# Side-chain swaps in a minibinder against a bacterial histidine phosphatase family protein

The target, a bacterial histidine phosphatase family protein or one domain of it: MNRRLIVMRHAKSSWSDEKLGDHDRPLNERGKKEAPEVARRLVELGWLPERLLSSDSKRTRETWKRMKPIFEEEEEVPKVVWIPDFYHGGMDEVSDALIELDDEIAEVMVLGHNPGWEAIVAFLSGEPVTMTTANAALLEGEGDTWEEALEQGSWELVEVIRPKEL

The starting 74-residue minibinder: QKVSDREFLLIAEDALGEFSDEDSSEEYIDLYNAFSVFLGFNEERLEFLRRNASKRAYEVMARAFKLAEEKAAQ

Backbone model:
């Protein structure tokens, strides 16, 4: 069974309000602009996730808020699951969440933070890449279950969407 | 205060990887101010980043520190 995983880092956040804790920082204007551009590219490529698994930080919530209308135009909006452990998480937290999905759900997006998100791409594909904000790595894998599919080095890195290149 | 060294490092790596040559001096100073207020950023923690963080993350924060010091000296 073929599986698709979109590993996306949150869009650019604002540092201008020093009274906010890190978990509460919103997107800046660039982030608000770039997030929907990445979503539009995903739609163009036919990468339409069935589930979005995301940390619950302000900047990931706002990244999704800006992407959602693009998927709504296609009538293919993923069900969203907010996962607090993704905020400082990496491969272990993402693996735990993916294994809990119904195995019929084959197309998933995970939205979170570095350094863990770059580590996920490197672990699954064997191809380390730099992921700046709003970058989305497109991975293809195979397995009858998520647990079987999540083997180190077994995923193909198909493309990295970078808003600066769009 | 008041975050652990591990939490500080994780926040710094995520935050500092947001920055590039395209970001203004004012954005770097905003980064410094936010880290100083809520994450306890100072020279000791800059040295901690030098030893424990990626080279890029350290360089971003060192630049923010320098720009903030230069502005304070004006």
């Amino acid at each position: 069974m073929n599986r698709r995983l979109i590993v996306m880092r949150h869009a650019k956040s604002s540092w201008s309000d020093e009274k906010l804790g890190d978990h509460d920082r919103p997107l800046n204007e660039r982030g608000k602009k770039e997030a929907p551009e990445v979503a539009r590219r995903l739609v163009e490529l036919g990468w339409l996730p069935e589930r979005l698994l995301s940390s619950d930080s302000k900047r990931t919530r706002e990244t999704w808020k800006r992407m959602k209308p693009i998927f709504e135009e296609e009538e293919e909006v993923p069900k969203v699951v907010w996962i607090p452990d993704f905020y400082h998480g990496g491969m272990d937290e993402v693996s735990d969440a993916l294994i809990e999905l119904d195995d019929e759900i084959a197309e998933v997006m995970v939205l979170g933070h570095n350094p863990g998100w770059e580590a996920i791409v490197a672990f699954l594909s064997g191809e380390p890449v730099t992921m700046t904000t709003a970058n989305a790595a497109l991975l293809e894998g195979e397995g009858d279950t998520w647990e079987e599919a999540l083997e180190q080095g077994s995923w193909e890195l198909v493309e990295v969407i970078r808003p600066k290149e769009l | 205060q008041k975050v652990s060294d591990r939490e500080f490092l994780l926040i710094a790596e995520d935050a500092l990887g947001e920055f590039s040559d395209e970001d203004s001096s004012e954005e770097y100073i905003d980064l410094y101010n936010a880290f100083s207020v809520f994450l306890g950023f100072n020279e000791e923690r800059l040295e901690f980043l030098r030893r424990n963080a990626s080279k890029r993350a350290y360089e971003v924060m060192a630049r923010a520190f320098k720009l903030a010091e230069e502005k304070a000296a004006q």

The target site combined basic residues (Arg9, Lys12, Arg25, Arg59) and histidines (His10, His88, His113) with a loop carrying Trp15, Glu18, Lys19 and Leu20. The binder faced it with its first two helices and the loop between them. All structures and outcomes here were model predictions, untested by experiment. Each mutant was compared with the baseline, the best design up to that point.

## p.Ala34Lys

Binder Ala34, in helix 2, rested against target Trp15 and Glu18. Swapping it for lysine gave a predicted loss. The lysine reached target Arg25 and hydrogen-bonded to the backbone of Asp17 and Leu20, but binder Val37 lost contact with target Glu18. A long, positive side chain may have fitted poorly beside the arginine.

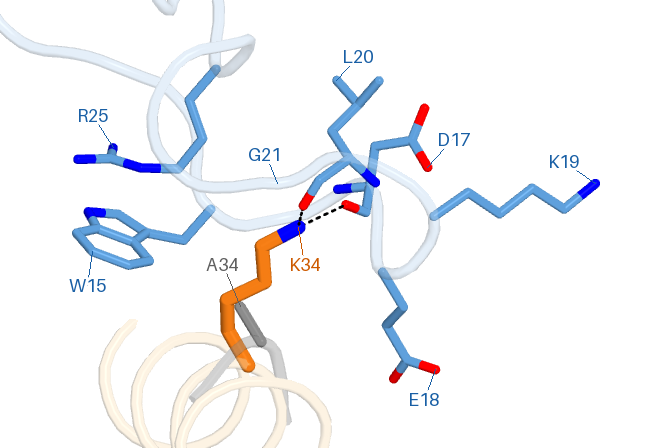
p.Ala34Lys, with the old side chain gray, the new one orange and target residues, including Trp15, Asp17, Leu20 and Arg25, blue. In every panel, a dashed line is a polar contact in that particular model; a bond that most other predictions lack is treated as absent in the text.

## p.Ala15Phe

In helix 1, binder Ala15 also touched target Trp15. Phenylalanine was predicted to be strongly deleterious. The binder could no longer be placed reliably, perhaps because there was no room for a ring.

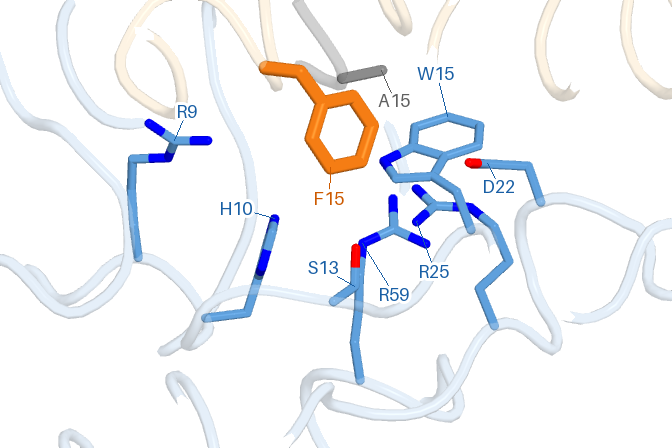
p.Ala15Phe near target Trp15, Asp22 and Arg25.

## p.Glu22Asp

The binder's loop residue Glu22 formed salt bridges with target Arg30 and Lys164. Shortening it to aspartate was predicted to be neutral, and the baseline stayed. Only the Lys164 bridge survived, suggesting that the other contributed little.

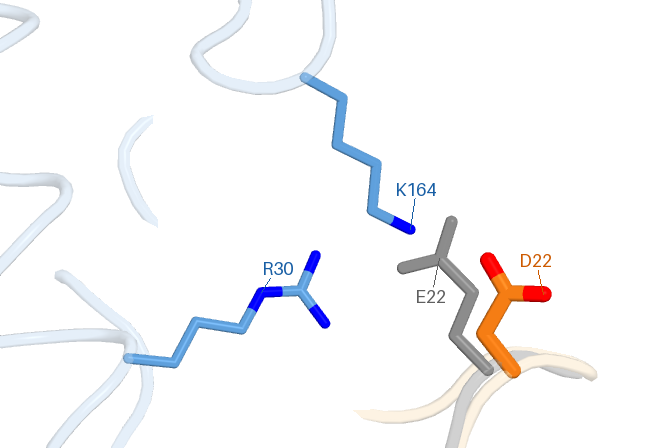
p.Glu22Asp beside target Arg30 and Lys164.

## p.Ala34Leu

Leucine was next to replace binder Ala34 against target Trp15 and Glu18. The modelled interface deteriorated. Leucine touched target Trp15 and Arg25, while target Glu18 traded binder Val37 for Asn33. Since an uncharged residue also did harm, bulk seemed the shared problem.

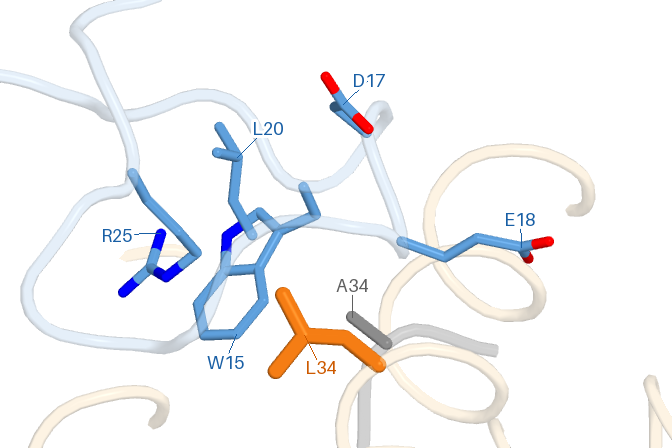
p.Ala34Leu with target Trp15, Glu18 and Arg25.

## p.Asn42Asp

Asn42, in a binder loop, had no lasting contact with the target. Aspartate left the modelled interface about level and was not kept. It found no partner either, probably lying too far away for its charge to matter.

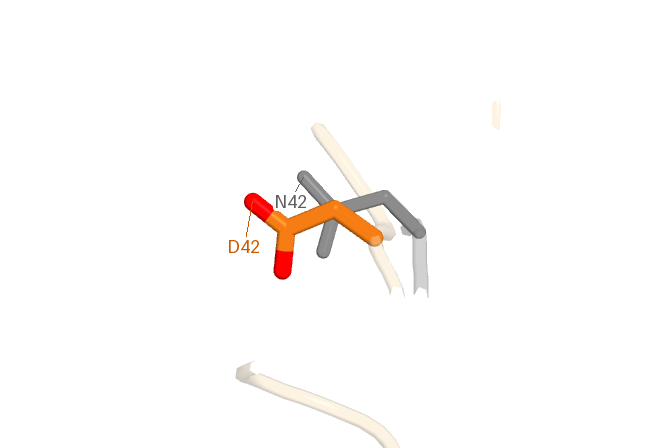
p.Asn42Asp, with no target residue close enough to draw.

## p.Leu31Pro

Binder Leu31 leaned on target Trp15 from helix 2. Proline brought a predicted loss. It made no stable target contact, and although binder Asp21 and Ile29 found partners, the salt bridge from binder Asp23 to target Lys12 disappeared. Proline probably distorted the helix as well as removing a hydrophobic contact.

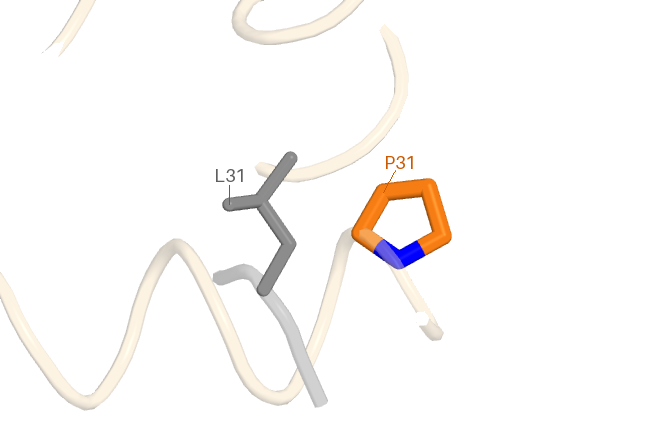
p.Leu31Pro, with the old binder laid onto the new pose and no target residue within drawing range.

## p.Ile11Asn

Ile11, in binder helix 1, lay against target Asp22 and His88. The swap to asparagine was predicted to be deleterious. Asparagine still touched Asp22 and hydrogen-bonded to His88, apparently a poor exchange for isoleucine's nonpolar packing.

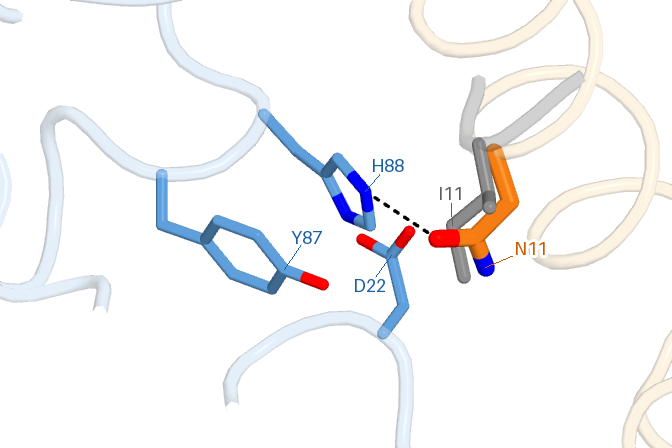
p.Ile11Asn among target Asp22, Tyr87 and His88.

## p.Glu22Ser

Serine removed the charge that paired binder Glu22 with target Arg30 and Lys164. The prediction hardly moved, so the baseline stood. Serine only grazed Arg30, implying that both bridges were dispensable, as ion pairs competing with water often are.

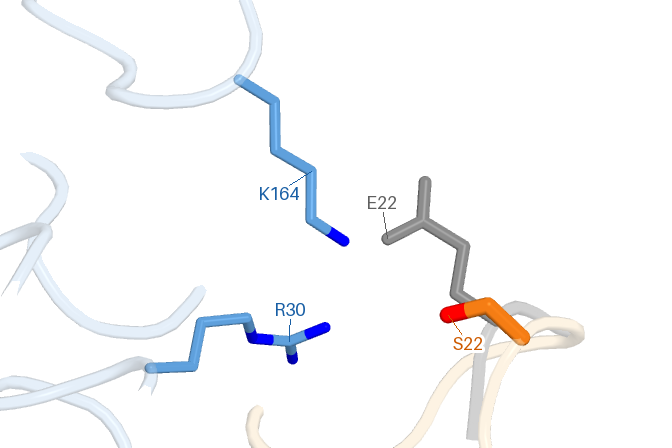
p.Glu22Ser near target Arg30 and Lys164.

## p.Glu18Leu

The binder's own Glu18, in helix 1, formed a salt bridge with target Arg25, hydrogen-bonded to Ser13 and Lys12, and touched His10 and Thr133. With leucine, the modelled interface deteriorated. The backbone bond to Lys12 remained and leucine met target Trp15, but the links to Ser13 and Arg25 were gone, the likely cost of losing the carboxylate.

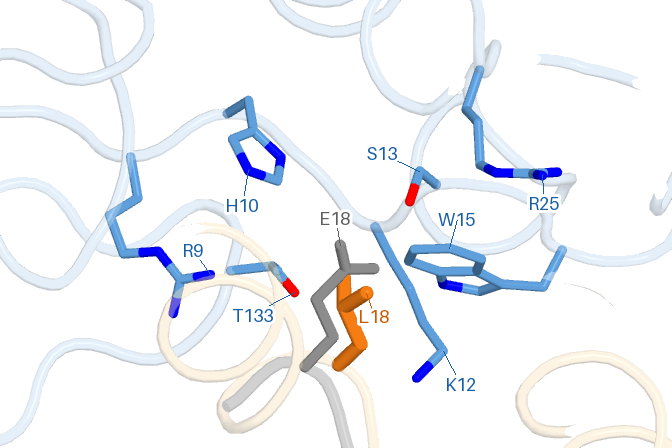
p.Glu18Leu with target Lys12, Ser13, Trp15 and Arg25.

## p.Phe38His

Binder Phe38, in helix 2, lay across target Lys19 and Leu20. Histidine was predicted to be neutral and was not adopted. It kept that packing and hydrogen-bonded to the backbone of target Glu18, Lys19 and Leu20. Those bonds may only have repaid the cost of taking polar groups out of water.

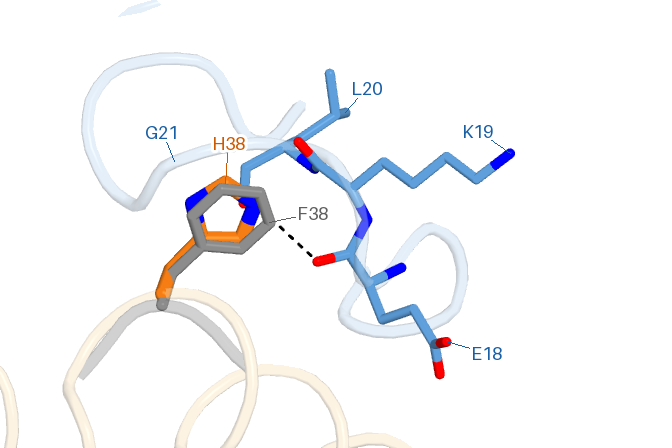
p.Phe38His beside target Glu18, Lys19, Leu20 and Gly21.

## p.Asp14Tyr

From helix 1, binder Asp14 made salt bridges with target Arg9 and Arg59 and hydrogen bonds with His10, His113 and the Asn114 backbone. Tyrosine caused a large predicted loss. No dependable pose emerged, plausibly because a bulky, neutral ring could not replace a compact anion in this basic pocket.

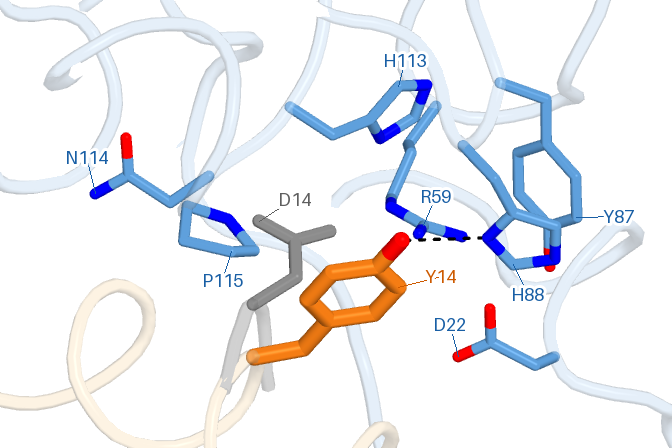
p.Asp14Tyr near target Arg59, His113 and Asn114.

## p.Phe38Asn

Asparagine removed the ring that binder Phe38 laid on target Lys19 and Leu20. The modelled interface improved, and this mutant became the baseline. Asn38 hydrogen-bonded to the backbone of target Glu18 and Leu20. Histidine had made such bonds without benefit, so the amide's smaller size or geometry may have been the difference.

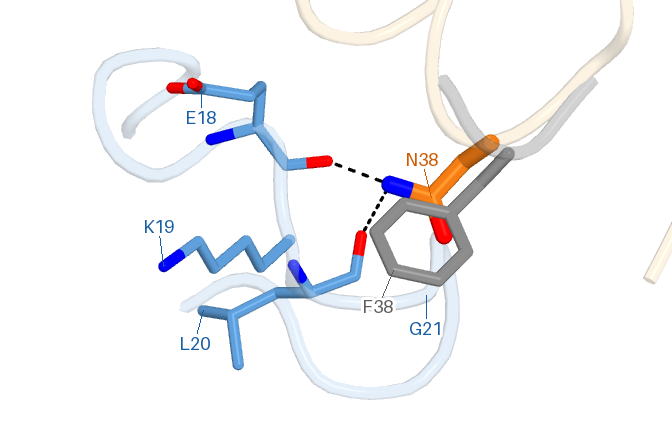
p.Phe38Asn beside target Glu18, Lys19, Leu20 and Gly21.

## p.Glu18Trp

In this baseline, binder Glu18 bonded to target Trp15 as well as Lys12, Ser13 and Arg25. Tryptophan was predicted to be deleterious. It kept the backbone bond to Lys12 and touched target Thr132, but like leucine it gave up the carboxylate's polar network, which probably explained the result.

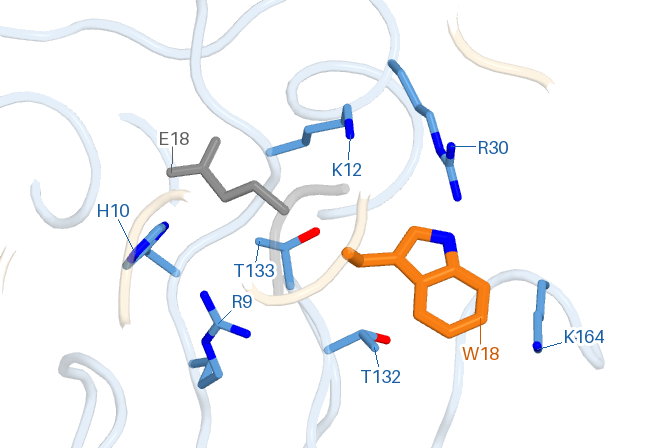
p.Glu18Trp with target Lys12, Thr132 and Thr133.

## p.Asp23Leu

The binder's loop residue Asp23 formed a salt bridge with target Lys12. Leucine produced a large predicted loss. The binder's placement became uncertain, leaving no new contacts to interpret. Aspartate may have mattered for its charge, for the loop's shape, or both.

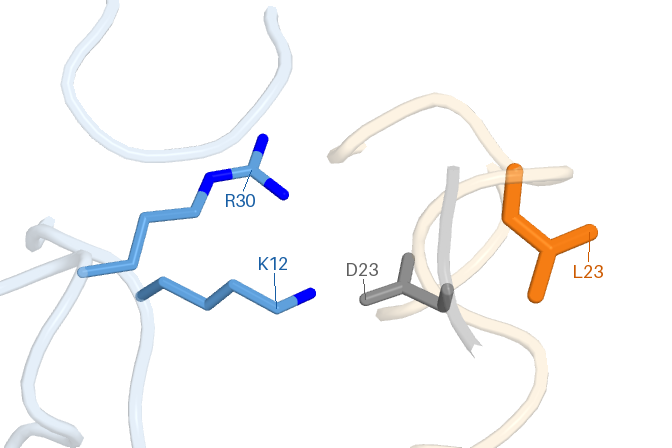
p.Asp23Leu laid onto the earlier design's pose, near target Lys12 and Arg30.

## p.Leu16Val

Leu16, in binder helix 1, did not consistently touch the target. Valine gave a predicted gain and joined Asn38 in the baseline. It made no lasting target contact either, and binder Ala34 stopped touching target Glu18. The contacts did not explain the gain.

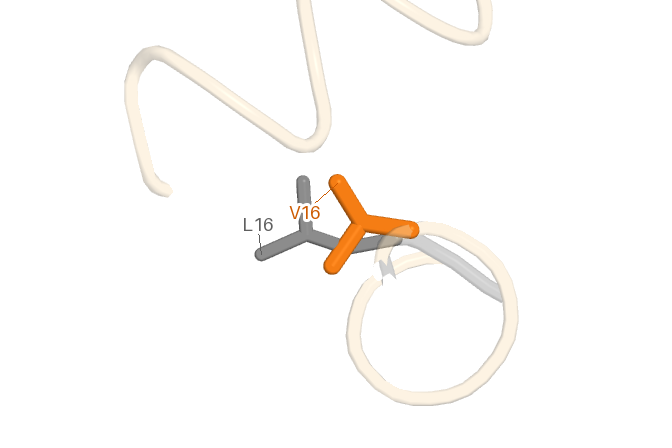
p.Leu16Val, with no target residue near enough to show.

## p.Arg51Glu

Arg51, in binder helix 3, had no regular target partner. Reversing its charge was predicted to be neutral, leaving the baseline unchanged. Glutamate likewise stayed clear of the target, presumably too distant to matter.

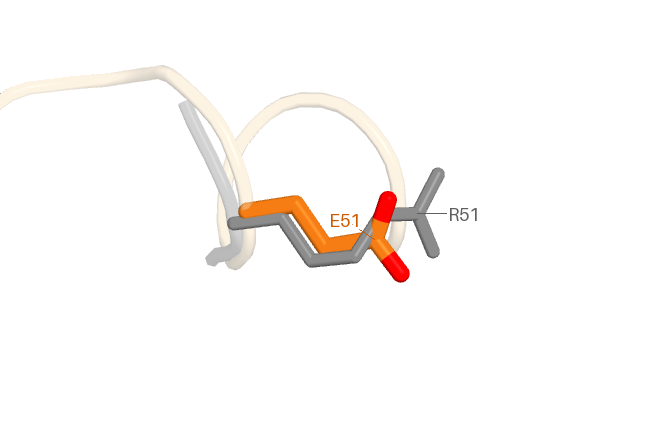
p.Arg51Glu, with no target residue in drawing range.

## p.Glu18Trp with Val16

Tryptophan again replaced binder Glu18, which still bonded to target Lys12, Ser13, Trp15 and Arg25. This time the modelled interface deteriorated sharply. The ring lay against Ser13 and Trp15, but only the backbone bond to Lys12 persisted. Packing again seemed no substitute for the carboxylate, though why the penalty grew was unclear.

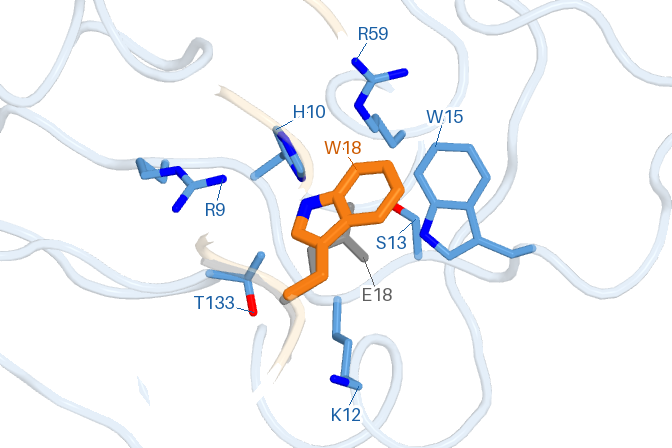
p.Glu18Trp with target Lys12, Ser13 and Trp15.

## p.Ala34Lys with Val16 and Asn38

Binder Ala34 now touched only Trp15 on the target. Lysine gave a large predicted loss. It again reached target Arg25 and the backbone of Asp17 and Leu20, while binder Asn38 lost its own bond to Leu20. Competition for that backbone may have compounded the crowding.

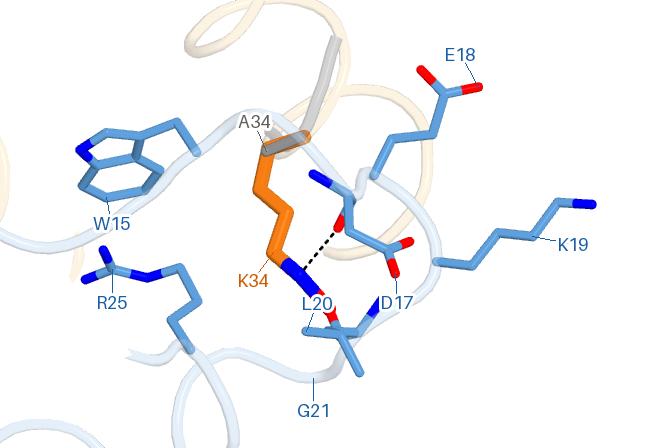
p.Ala34Lys near target Trp15, Asp17, Leu20 and Arg25.

## p.Glu70Lys

Glu70, in binder helix 4, sat away from the interface. Lysine made no appreciable predicted difference and was not retained. It also lacked a target partner, the likely reason its charge mattered little.

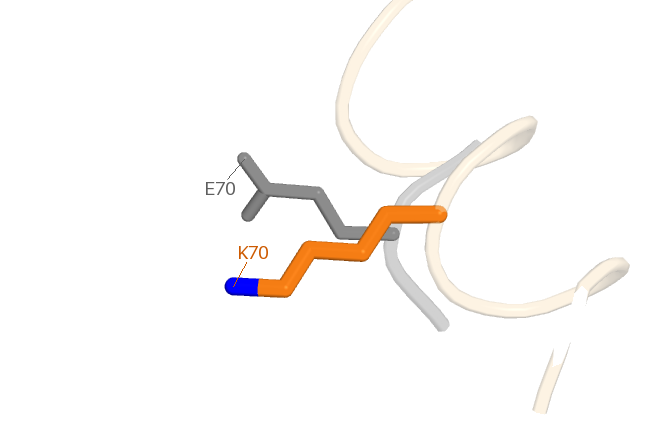
p.Glu70Lys, with no target residue close enough to appear.

## The best design: p.Leu16Val with p.Phe38Asn

The final sequence: QKVSDREFLLIAEDAVGEFSDEDSSEEYIDLYNAFSVNLGFNEERLEFLRRNASKRAYEVMARAFKLAEEKAAQ

Together, the two retained swaps gave a large predicted gain over the start, with a confidently modelled interface.

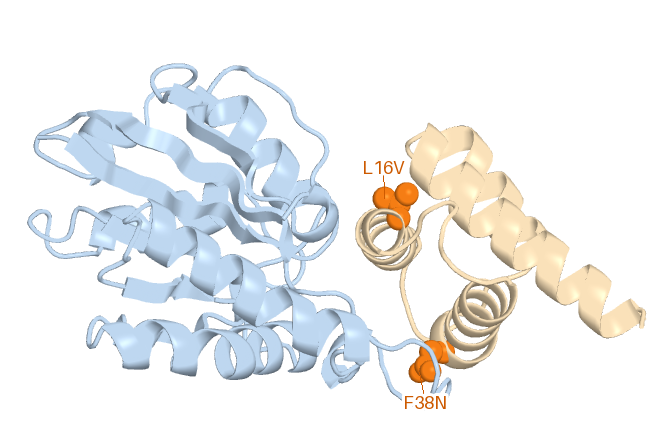
The final complex, with the target pale blue, the binder pale orange and the changed side chains, Val16 and Asn38, as orange spheres.

## What this target wants from a binder

The predictions favored acidic binder residues facing the target's basic ones: Asp14 at Arg9 and Arg59, Glu18 at Arg25, and Asp23 at Lys12. The charge at binder position 22 appeared optional.

Around target Trp15, they favored small alanines at binder positions 15 and 34 and a hydrophobic leucine at 31. Binder Phe19 and Phe35 also touched that tryptophan but were never varied. Nonpolar Ile11 suited target His88, and a compact amide at binder position 38 suited the target loop's backbone. Valine was preferred to leucine at binder position 16, for unclear reasons.

The predictions argued against bulk at binder positions 15 and 34, proline at 31, asparagine at 11, and hydrophobic or aromatic replacements for the acids at 14, 18 and 23. New hydrogen bonds alone were a poor guide, since several mutants made them with no predicted gain.